# Substitutions in an antibody Fv against ferredoxin-thioredoxin reductase

Target, the chloroplastic ferredoxin-thioredoxin reductase catalytic chain: MKALQASTSYSFFSKSSSATLQRRTHRPQCVILSKVEPSDKSVEIMRKFSEQYARKSGTYFCVDKGVTSVVIKGLAEHKDSLGAPLCPCRYYDDKAAEATQGFWNCPCVPMRERKECHCMLFLTPENDFAGKDQTIGLDEIREVTANM

Starting Fv, with heavy (HC) and light (LC) chains each numbered sequentially: VH: EVQLQQSGPELVQPGASVKISCKTSGYTSILQTFHWVKQSHGKSLEWIGGIRLLRGLTSYKQSFKDKATLTVDKSSSTAYMELNSLTSEDSAVYYCATGFLAYWGQGTLVTVSA VL: DILLTQSPAILSVSPGERVSFSCRASQSISRNLHWFQQRINGSPRLLIEYASRSLSGIPSRFSGSGSGTDFTLTINSVESEDIADYYCQQSSTEPPTFGSGTKLEIK

The predicted pose of the binder on its target:
Amino acid sequence: MKALQASTSYSFFSKSSSATLQRRTHRPQCVILSKVEPSDKSVEIMRKFSEQYARKSGTYFCVDKGVTSVVIKGLAEHKDSLGAPLCPCRYYDDKAAEATQGFWNCPCVPMRERKECHCMLFLTPENDFAGKDQTIGLDEIREVTANM
Amino acid sequence: EVQLQQSGPELVQPGASVKISCKTSGYTSILQTFHWVKQSHGKSLEWIGGIRLLRGLTSYKQSFKDKATLTVDKSSSTAYMELNSLTSEDSAVYYCATGFLAYWGQGTLVTVSA
Amino acid sequence: DILLTQSPAILSVSPGERVSFSCRASQSISRNLHWFQQRINGSPRLLIEYASRSLSGIPSRFSGSGSGTDFTLTINSVESEDIADYYCQQSSTEPPTFGSGTKLEIK
């Protein structure tokens, strides 16, 4: 991660391949965000928040709306499970403690202070991966994340 | 507690390539980001680049753009780094890390024989 | 690239003493400075992020301070298990860079 300033130095070059992870078998597969679905209410709250904050902060969603969609769902899941929109893009030893402390609750302190978003949800115009949009629809989120 | 398990040490000849793996256990998320860091003997740490599990998006330090190639396998939550055209200057311990440098693998020693 | 200069290169102290590690950045990095411990044959371990924020599980004897260009890591009562190299790392500007390290020795 580029830790800072335009805070989005992590390259978003993805091949738009979907992961085909299903329930399976005995593989101890990773726990994928799509297995624990956030409530529709929380997704809509975080979607609206993200649009409003992108406008307020002068930032844009990623050119790859798959990133935007997965992050919004991650925030919604944390809102449901933790009571706060803890950043879904970092590992935490104790998520409940972090959610209570609030440093990484979206918009996190690095984002509020320096427009540094580790999730690439809010990208400054100078970022190579910044798109042109500050909007994203609920149906779009559902469609893009259906195969994830 | 998350652990990152890296592949074992490599002894290789100049001009060869090596591919190091880094597998997450105890924590998995499609939003994981893996970073790679080089540490030459007796020297400090140098960031090579990072890759996101989601979409395989990469960023590289400029000096490593022609040396390293980062990839990921989502199904196994495993990141890979391939180092090409090895020289003695590439002999080092290579680490992977996740959580934005919060959690580190055990390191992989690469020795390029003179 | 942002240069981080750590001083001194070696600190030798007795158990129970207070020690401070210095890191100076070549330009302002606000609070985007993080501290790592690396014991012999071990991997780096993040102790402090964003100048002063301790990670969960880090002993309370470790603390960090500073902003801008001058940063300090302090151990208020050194224990033998603290023998290690200590590195600062900036995340203000890509590429992230590390300092040259300070080795802590116990007399």

All structures and binding effects below were computed, not measured.

## HC L31I/L57E/T58S, LC Y50K

HC L31 packed against target V70, V71, P88 and C89, HC L57 grazed V67, and HC T58 had no stable partner. LC Y50 lay against target F103, W104 and P110, hydrogen-bonding to E116 and H118.

Predicted association was strongly disfavored relative to the starting Fv, which remained the working design. No reliable pose emerged, but lysine plausibly suited that aromatic patch poorly.

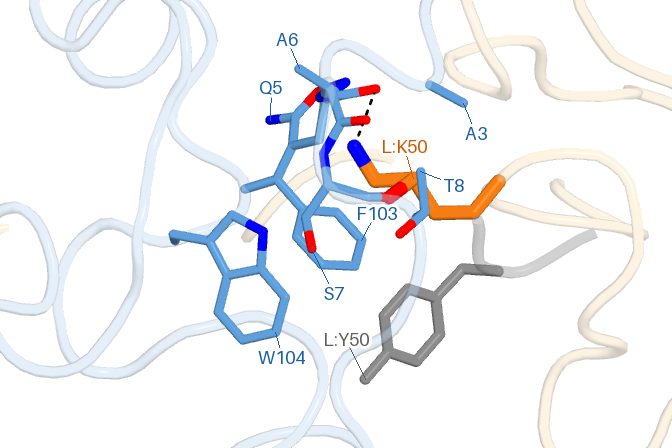
LC Y50K (old side chain gray, new orange), with target residues including F103 and W104 in blue. Dashes in these pictures mark polar contacts in a single prediction; a bond that most other predictions lack is treated as absent in the text.

## HC G56D/F100A, LC R53I/S91W

HC F100 touched target H118, while LC R53 salt-bridged E98 and leaned on F103. HC G56 and LC S91 had no lasting contacts.

The modelled interaction was much weaker than the working design's. The variant could not be placed confidently; losing an aromatic ring and an ion pair may have contributed.

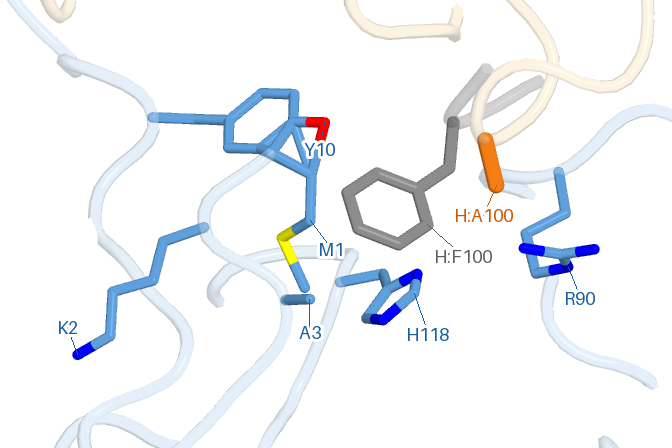
HC F100A overlaid on the earlier pose, with target R90 and H118.

## HC R55G, LC E94Q

HC R55, in CDR-H2, formed a salt bridge with target D64. LC E94 had no consistent partner.

The prediction was a large regression. The pose moved, leaving HC G55 and LC Q94 only brushing target K15 and L4, respectively. The lost bridge was a likely cause.

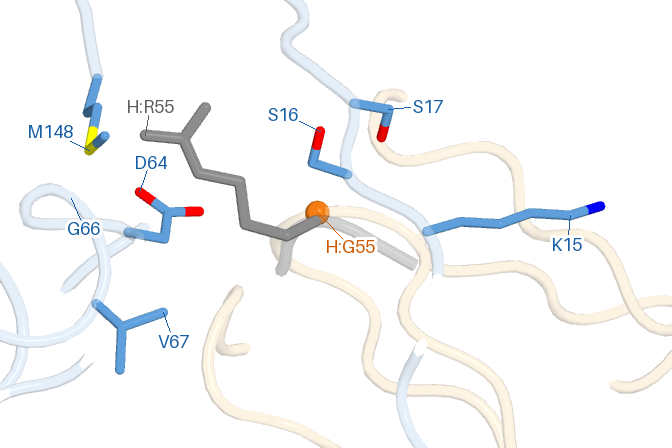
HC R55G, with target K15, D64 and V67.

## HC T33R, LC R31K

HC T33 made no regular contact. LC R31 paired with target E113 but sat near the like-charged R114.

This interface was predicted to bind better, and the variant became the working design. In a shifted pose, HC R33 remained unengaged, LC K31 skimmed target R114, and LC N32 gained a hydrogen bond to E116. That bond and reduced repulsion may have outweighed losing the E113 bridge and LC S56's packing on target D93.

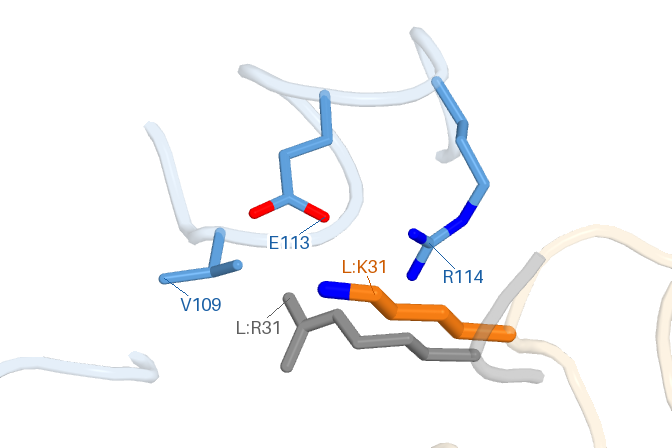
LC R31K, with target V109, E113 and R114.

## HC T28I, LC N32Y/Y50N/R53K

LC N32 hydrogen-bonded to target R114 and E116, LC Y50 covered the F103/W104 patch, and LC R53 bridged to E98. HC T28 grazed target L33.

With these substitutions, binding was expected to drop sharply. No dependable pose resulted, perhaps because several light-chain contacts were disturbed together.

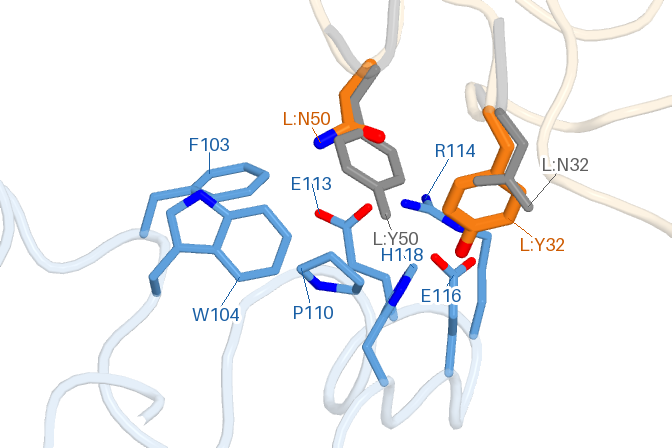
LC N32Y/Y50N overlaid on the earlier pose, with target F103, W104, R114 and E116.

## HC Y27I/I30F/F100Y/A102L

HC Y27 rested on target Y91, and HC F100 sat among C89, R90, W104 and H118. HC I30 and A102 brushed target V70 and R90, respectively.

The set was computed to be highly unfavorable for binding. HC I27 kept target Y91, which HC L102 grazed, and HC F30 reached I32. HC Y100 hydrogen-bonded to the H118 backbone but lost its other partners. Added bulk may have caused the accompanying pose shift.

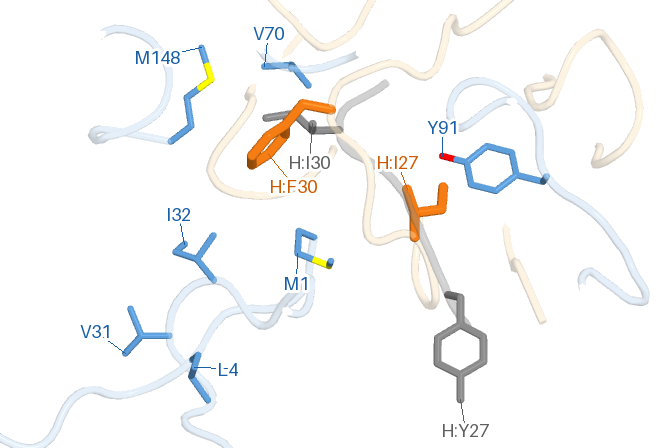
HC Y27I/I30F, with target I32, V70 and Y91.

## HC T28S/L31D, LC Y50M/L55W

HC L31 occupied the target's V70/V71 patch and LC Y50 its F103/W104 patch. HC T28 and LC L55 lightly touched target L33 and R90, respectively.

Predicted association was heavily disfavored, with no trustworthy pose. Burying aspartate among nonpolar residues was probably costly, and methionine could not reproduce tyrosine's hydrogen bonds.

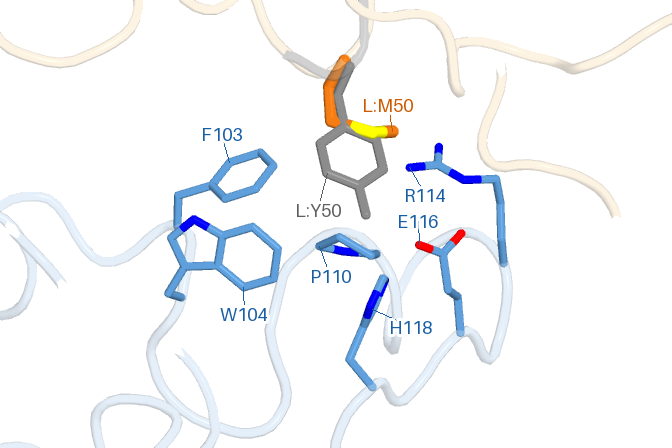
LC Y50M overlaid on the earlier pose, with target F103, W104, E116 and H118.

## HC R52K, LC S30A/N32W/Y50P

HC R52 contacted target M120 and hydrogen-bonded to the H118 backbone. LC S30 grazed target R114, LC N32 bonded to R114 and E116, and LC Y50 held its aromatic patch.

The modelled interaction was far weaker. As the pose shifted, LC W32 packed against target P110 and R114, but HC K52 and LC P50 made only glancing contacts, and LC A30 no steady ones. The new packing apparently could not compensate.

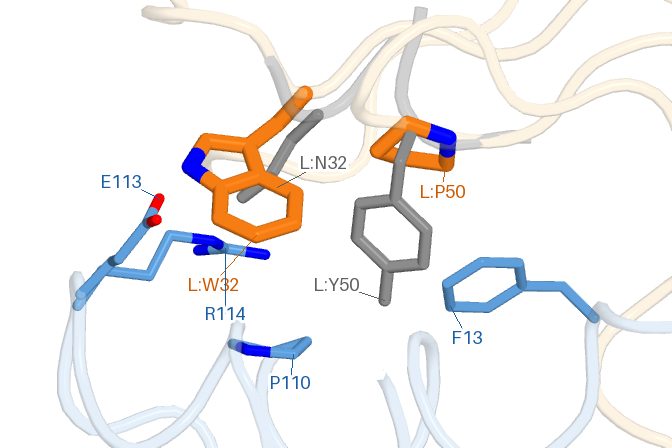
LC N32W/Y50P, with the old binder overlaid on the new pose and target P110, E113 and R114.

## HC R52L, LC Y50K

HC R52 and LC Y50 both hydrogen-bonded to target H118, besides packing on M120 and the F103/W104 patch, respectively.

This was another steep predicted regression, without a reliable pose. Every LC Y50 replacement so far had fared badly, making the tyrosine's loss the likelier cause.

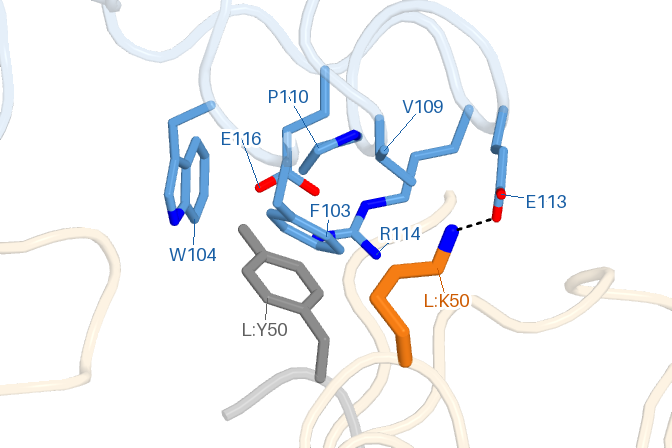
LC Y50K, with target F103, W104, P110 and E116.

## HC F100E, LC S56L

HC F100 contacted target C89, R90, W104 and H118, while LC S56 just reached D93.

The interface was predicted to bind about the same, so the working design stayed. In an adjusted pose, HC E100 retained only target H118, and LC L56 packed against E98. That gain may have offset the lost ring.

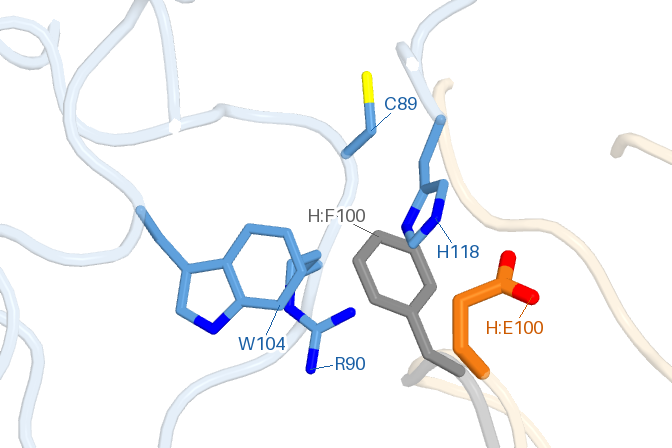
HC F100E, with target C89, R90, W104 and H118.

## HC S29I/R52M/Y103F, LC S30R

HC R52 bonded to the target's H118 backbone, and HC Y103 packed on Y91 while bonding to D93. HC S29 and LC S30 skimmed target P88 and R114, respectively.

Binding was expected to fall greatly. In a different pose, HC I29 engaged target C89 through Y91, HC M52 met V67 and M120, and HC F103 kept Y91. The lost hydrogen bonds, or LC R30 pressing against positively charged target R114, may have outweighed these contacts.

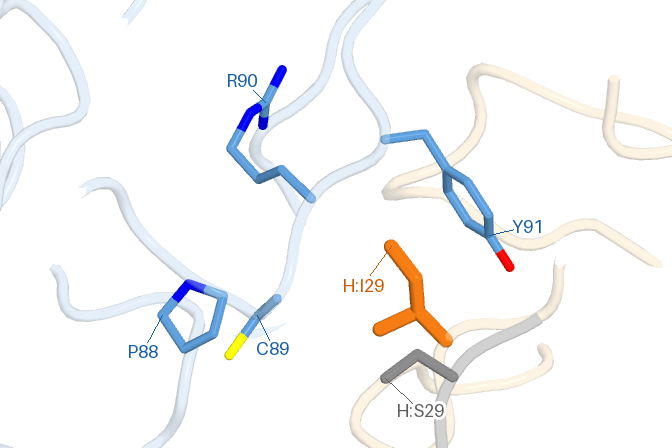
HC S29I, with the old binder overlaid on the new pose and target P88 through Y91.

## HC I30P/G99S, LC N32S/L55M

HC I30 grazed target V70, and HC G99 and LC L55 grazed R90. LC N32 hydrogen-bonded to target R114 and E116.

The combination was computed to favor binding and became the working design. HC S99 packed on target R90 and bonded to the Y91 backbone, LC S32 preserved asparagine's bonds, and HC P30 and LC M55 stayed peripheral. The shifted pose added hydrogen bonds from HC Y27 to the target's R90 backbone and from LC S91 to E116. This richer polar network probably helped.

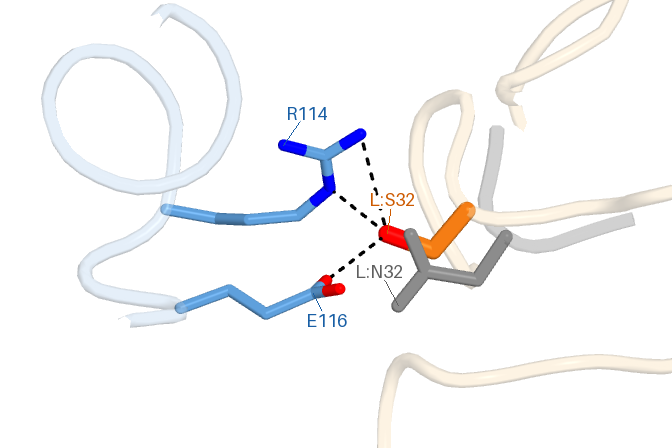
LC N32S, with target R114 and E116.

## HC G26T/L54Y/R55M/L57F

HC L54 lay against target V67, V70 and M148, HC R55 paired with D64, HC L57 contacted F129, and HC G26 brushed Y91.

Predicted association was disfavored. HC Y54 met target G66 and M148, HC M55 met V67, HC F57 spread across C62, M120 and F129, and HC T26 grazed F13. Extra packing seemingly could not repay losing the D64 bridge and HC Y27's contacts.

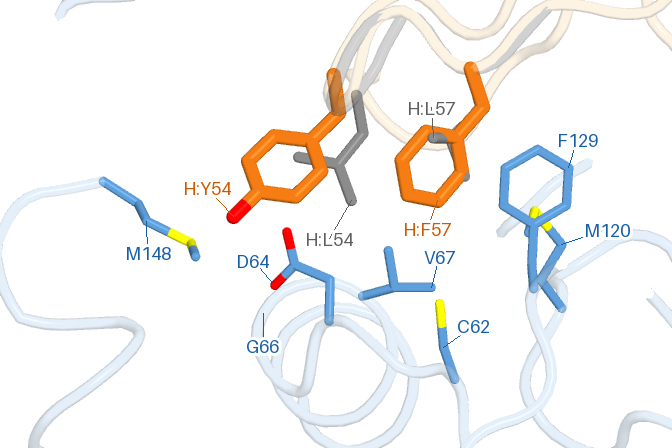
HC L54Y/L57F, with the old binder overlaid on the new pose and target C62, G66, F129 and M148.

## HC R52L, LC S30D/E94Q/P95K

HC R52 still engaged target H118 and M120, and LC S30 now packed against R114. LC E94 and P95 lacked steady partners.

The prediction was an improvement, making this the working design. HC L52 packed on target V67, LC D30 stayed against R114, and LC Q94 touched N127 and bonded to the D128 backbone; LC K95 remained free. HC Y103 lost its bond to target D93, but complementary charge and added packing around V67 and F129 plausibly compensated. Tolerance of HC R52L here further implicated LC Y50K in their earlier pairing.

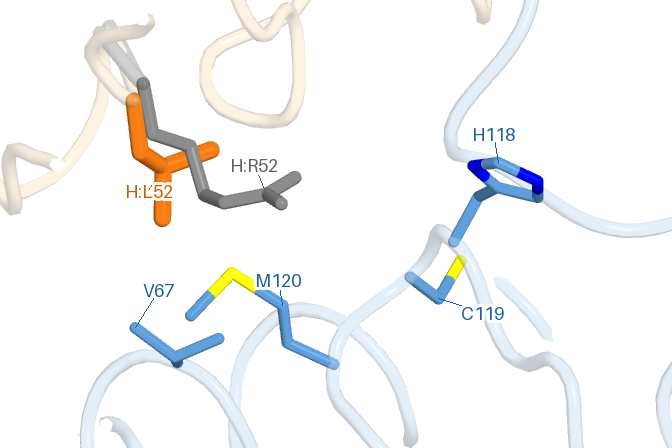
HC R52L, with target V67, H118 and M120.

## HC L31V/F100A

HC L31 spanned target V70, V71, P88 and C89, and HC F100 spanned C89, R90, W104 and H118.

The modelled interaction was weaker than the working design's. HC V31 lost target P88, HC A100 kept only H118, and LC E49 lost its bond to W104. The smaller side chains probably underfilled the interface, despite gains by HC S29 and P30.

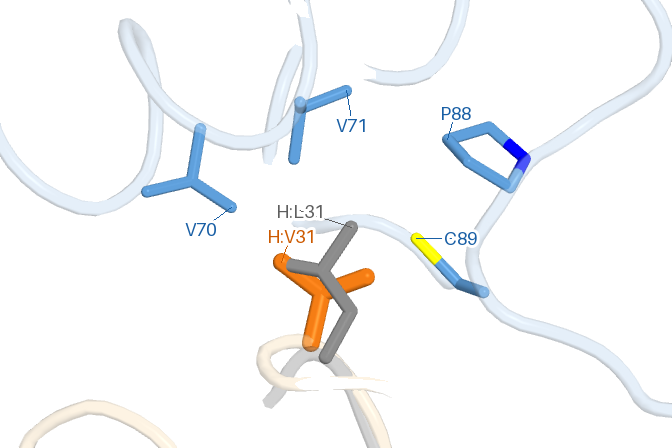
HC L31V, with target V70, V71, P88 and C89.

## LC S56G/S92T

LC S56 rested on target D93, and LC S92 brushed E116.

Binding was expected to stay roughly flat, and the working design was retained. LC G56 lost contact, LC T92 skimmed target R114 and E116, and HC Y27 and LC Q94 lost their bonds to the target backbone. The contacts did not explain why so little changed.

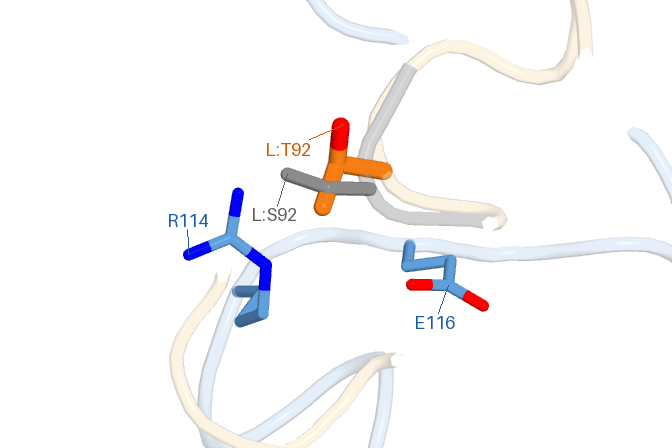
LC S92T, with the old binder overlaid on the new pose and target R114 and E116.

## HC L31F/L57V/Y103G, LC S32E

HC L31 filled the target's V70/V71 patch, HC L57 touched F129, and HC Y103 touched Y91. LC S32 bonded to target R114 and E116.

The set was predicted to be very unfavorable for binding. HC F31 and V57 kept those partners, but HC G103 and V2 lost target Y91 as the pose shifted. LC E32 salt-bridged target R114 while approaching the like-charged E116. Lost packing and repulsion were both plausible causes.

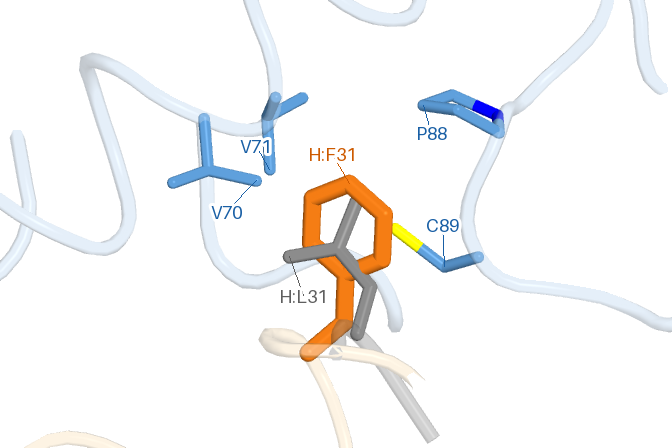
HC L31F, with target V70, V71, P88 and C89.

## The final design

The best design carried HC I30P/T33R/R52L/G99S and LC S30D/R31K/N32S/L55M/E94Q/P95K. It was predicted to bind far better than the starting Fv, through a confidently modelled interface.

Final sequence: VH: EVQLQQSGPELVQPGASVKISCKTSGYTSPLQRFHWVKQSHGKSLEWIGGILLLRGLTSYKQSFKDKATLTVDKSSSTAYMELNSLTSEDSAVYYCATSFLAYWGQGTLVTVSA VL: DILLTQSPAILSVSPGERVSFSCRASQSIDKSLHWFQQRINGSPRLLIEYASRSMSGIPSRFSGSGSGTDFTLTINSVESEDIADYYCQQSSTQKPTFGSGTKLEIK

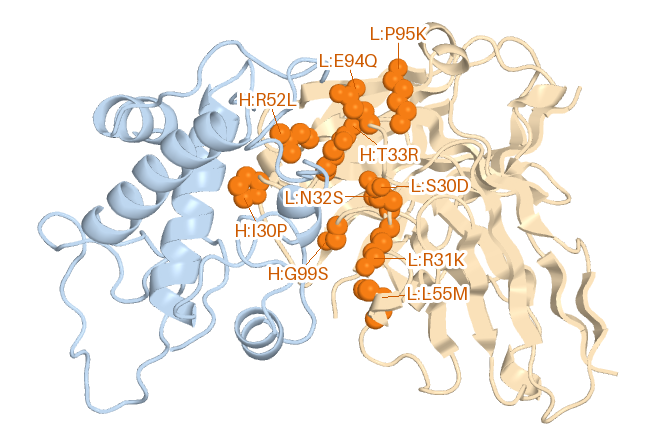
The final complex, with the target pale blue, the binder pale orange and substituted side chains as orange spheres.

## What this target wants

Substitutions always came in groups, so individual preferences are inferred. The predictions most consistently favored tyrosine at LC 50, combining packing on target F103, W104 and P110 with hydrogen bonds to E116 and H118. They also favored leucines at HC 31, 52 and 54 against the target's V67/V70/V71 helix, and HC Y27 and Y103 around target Y91. HC F100 packed broadly, although glutamate there was tolerated in one variant.

Around that core, the favored designs paired HC R55 with target D64, LC E49 with R90, and LC R53 with E98. Neutral polar side chains supplied hydrogen bonds: LC S32 to target R114 and E116, and HC S99 and LC Q94 to the target backbone.

The predictions argued against replacing LC Y50, removing HC R55's charge, shrinking or charging HC L31, and putting bulky or acidic residues at LC 32.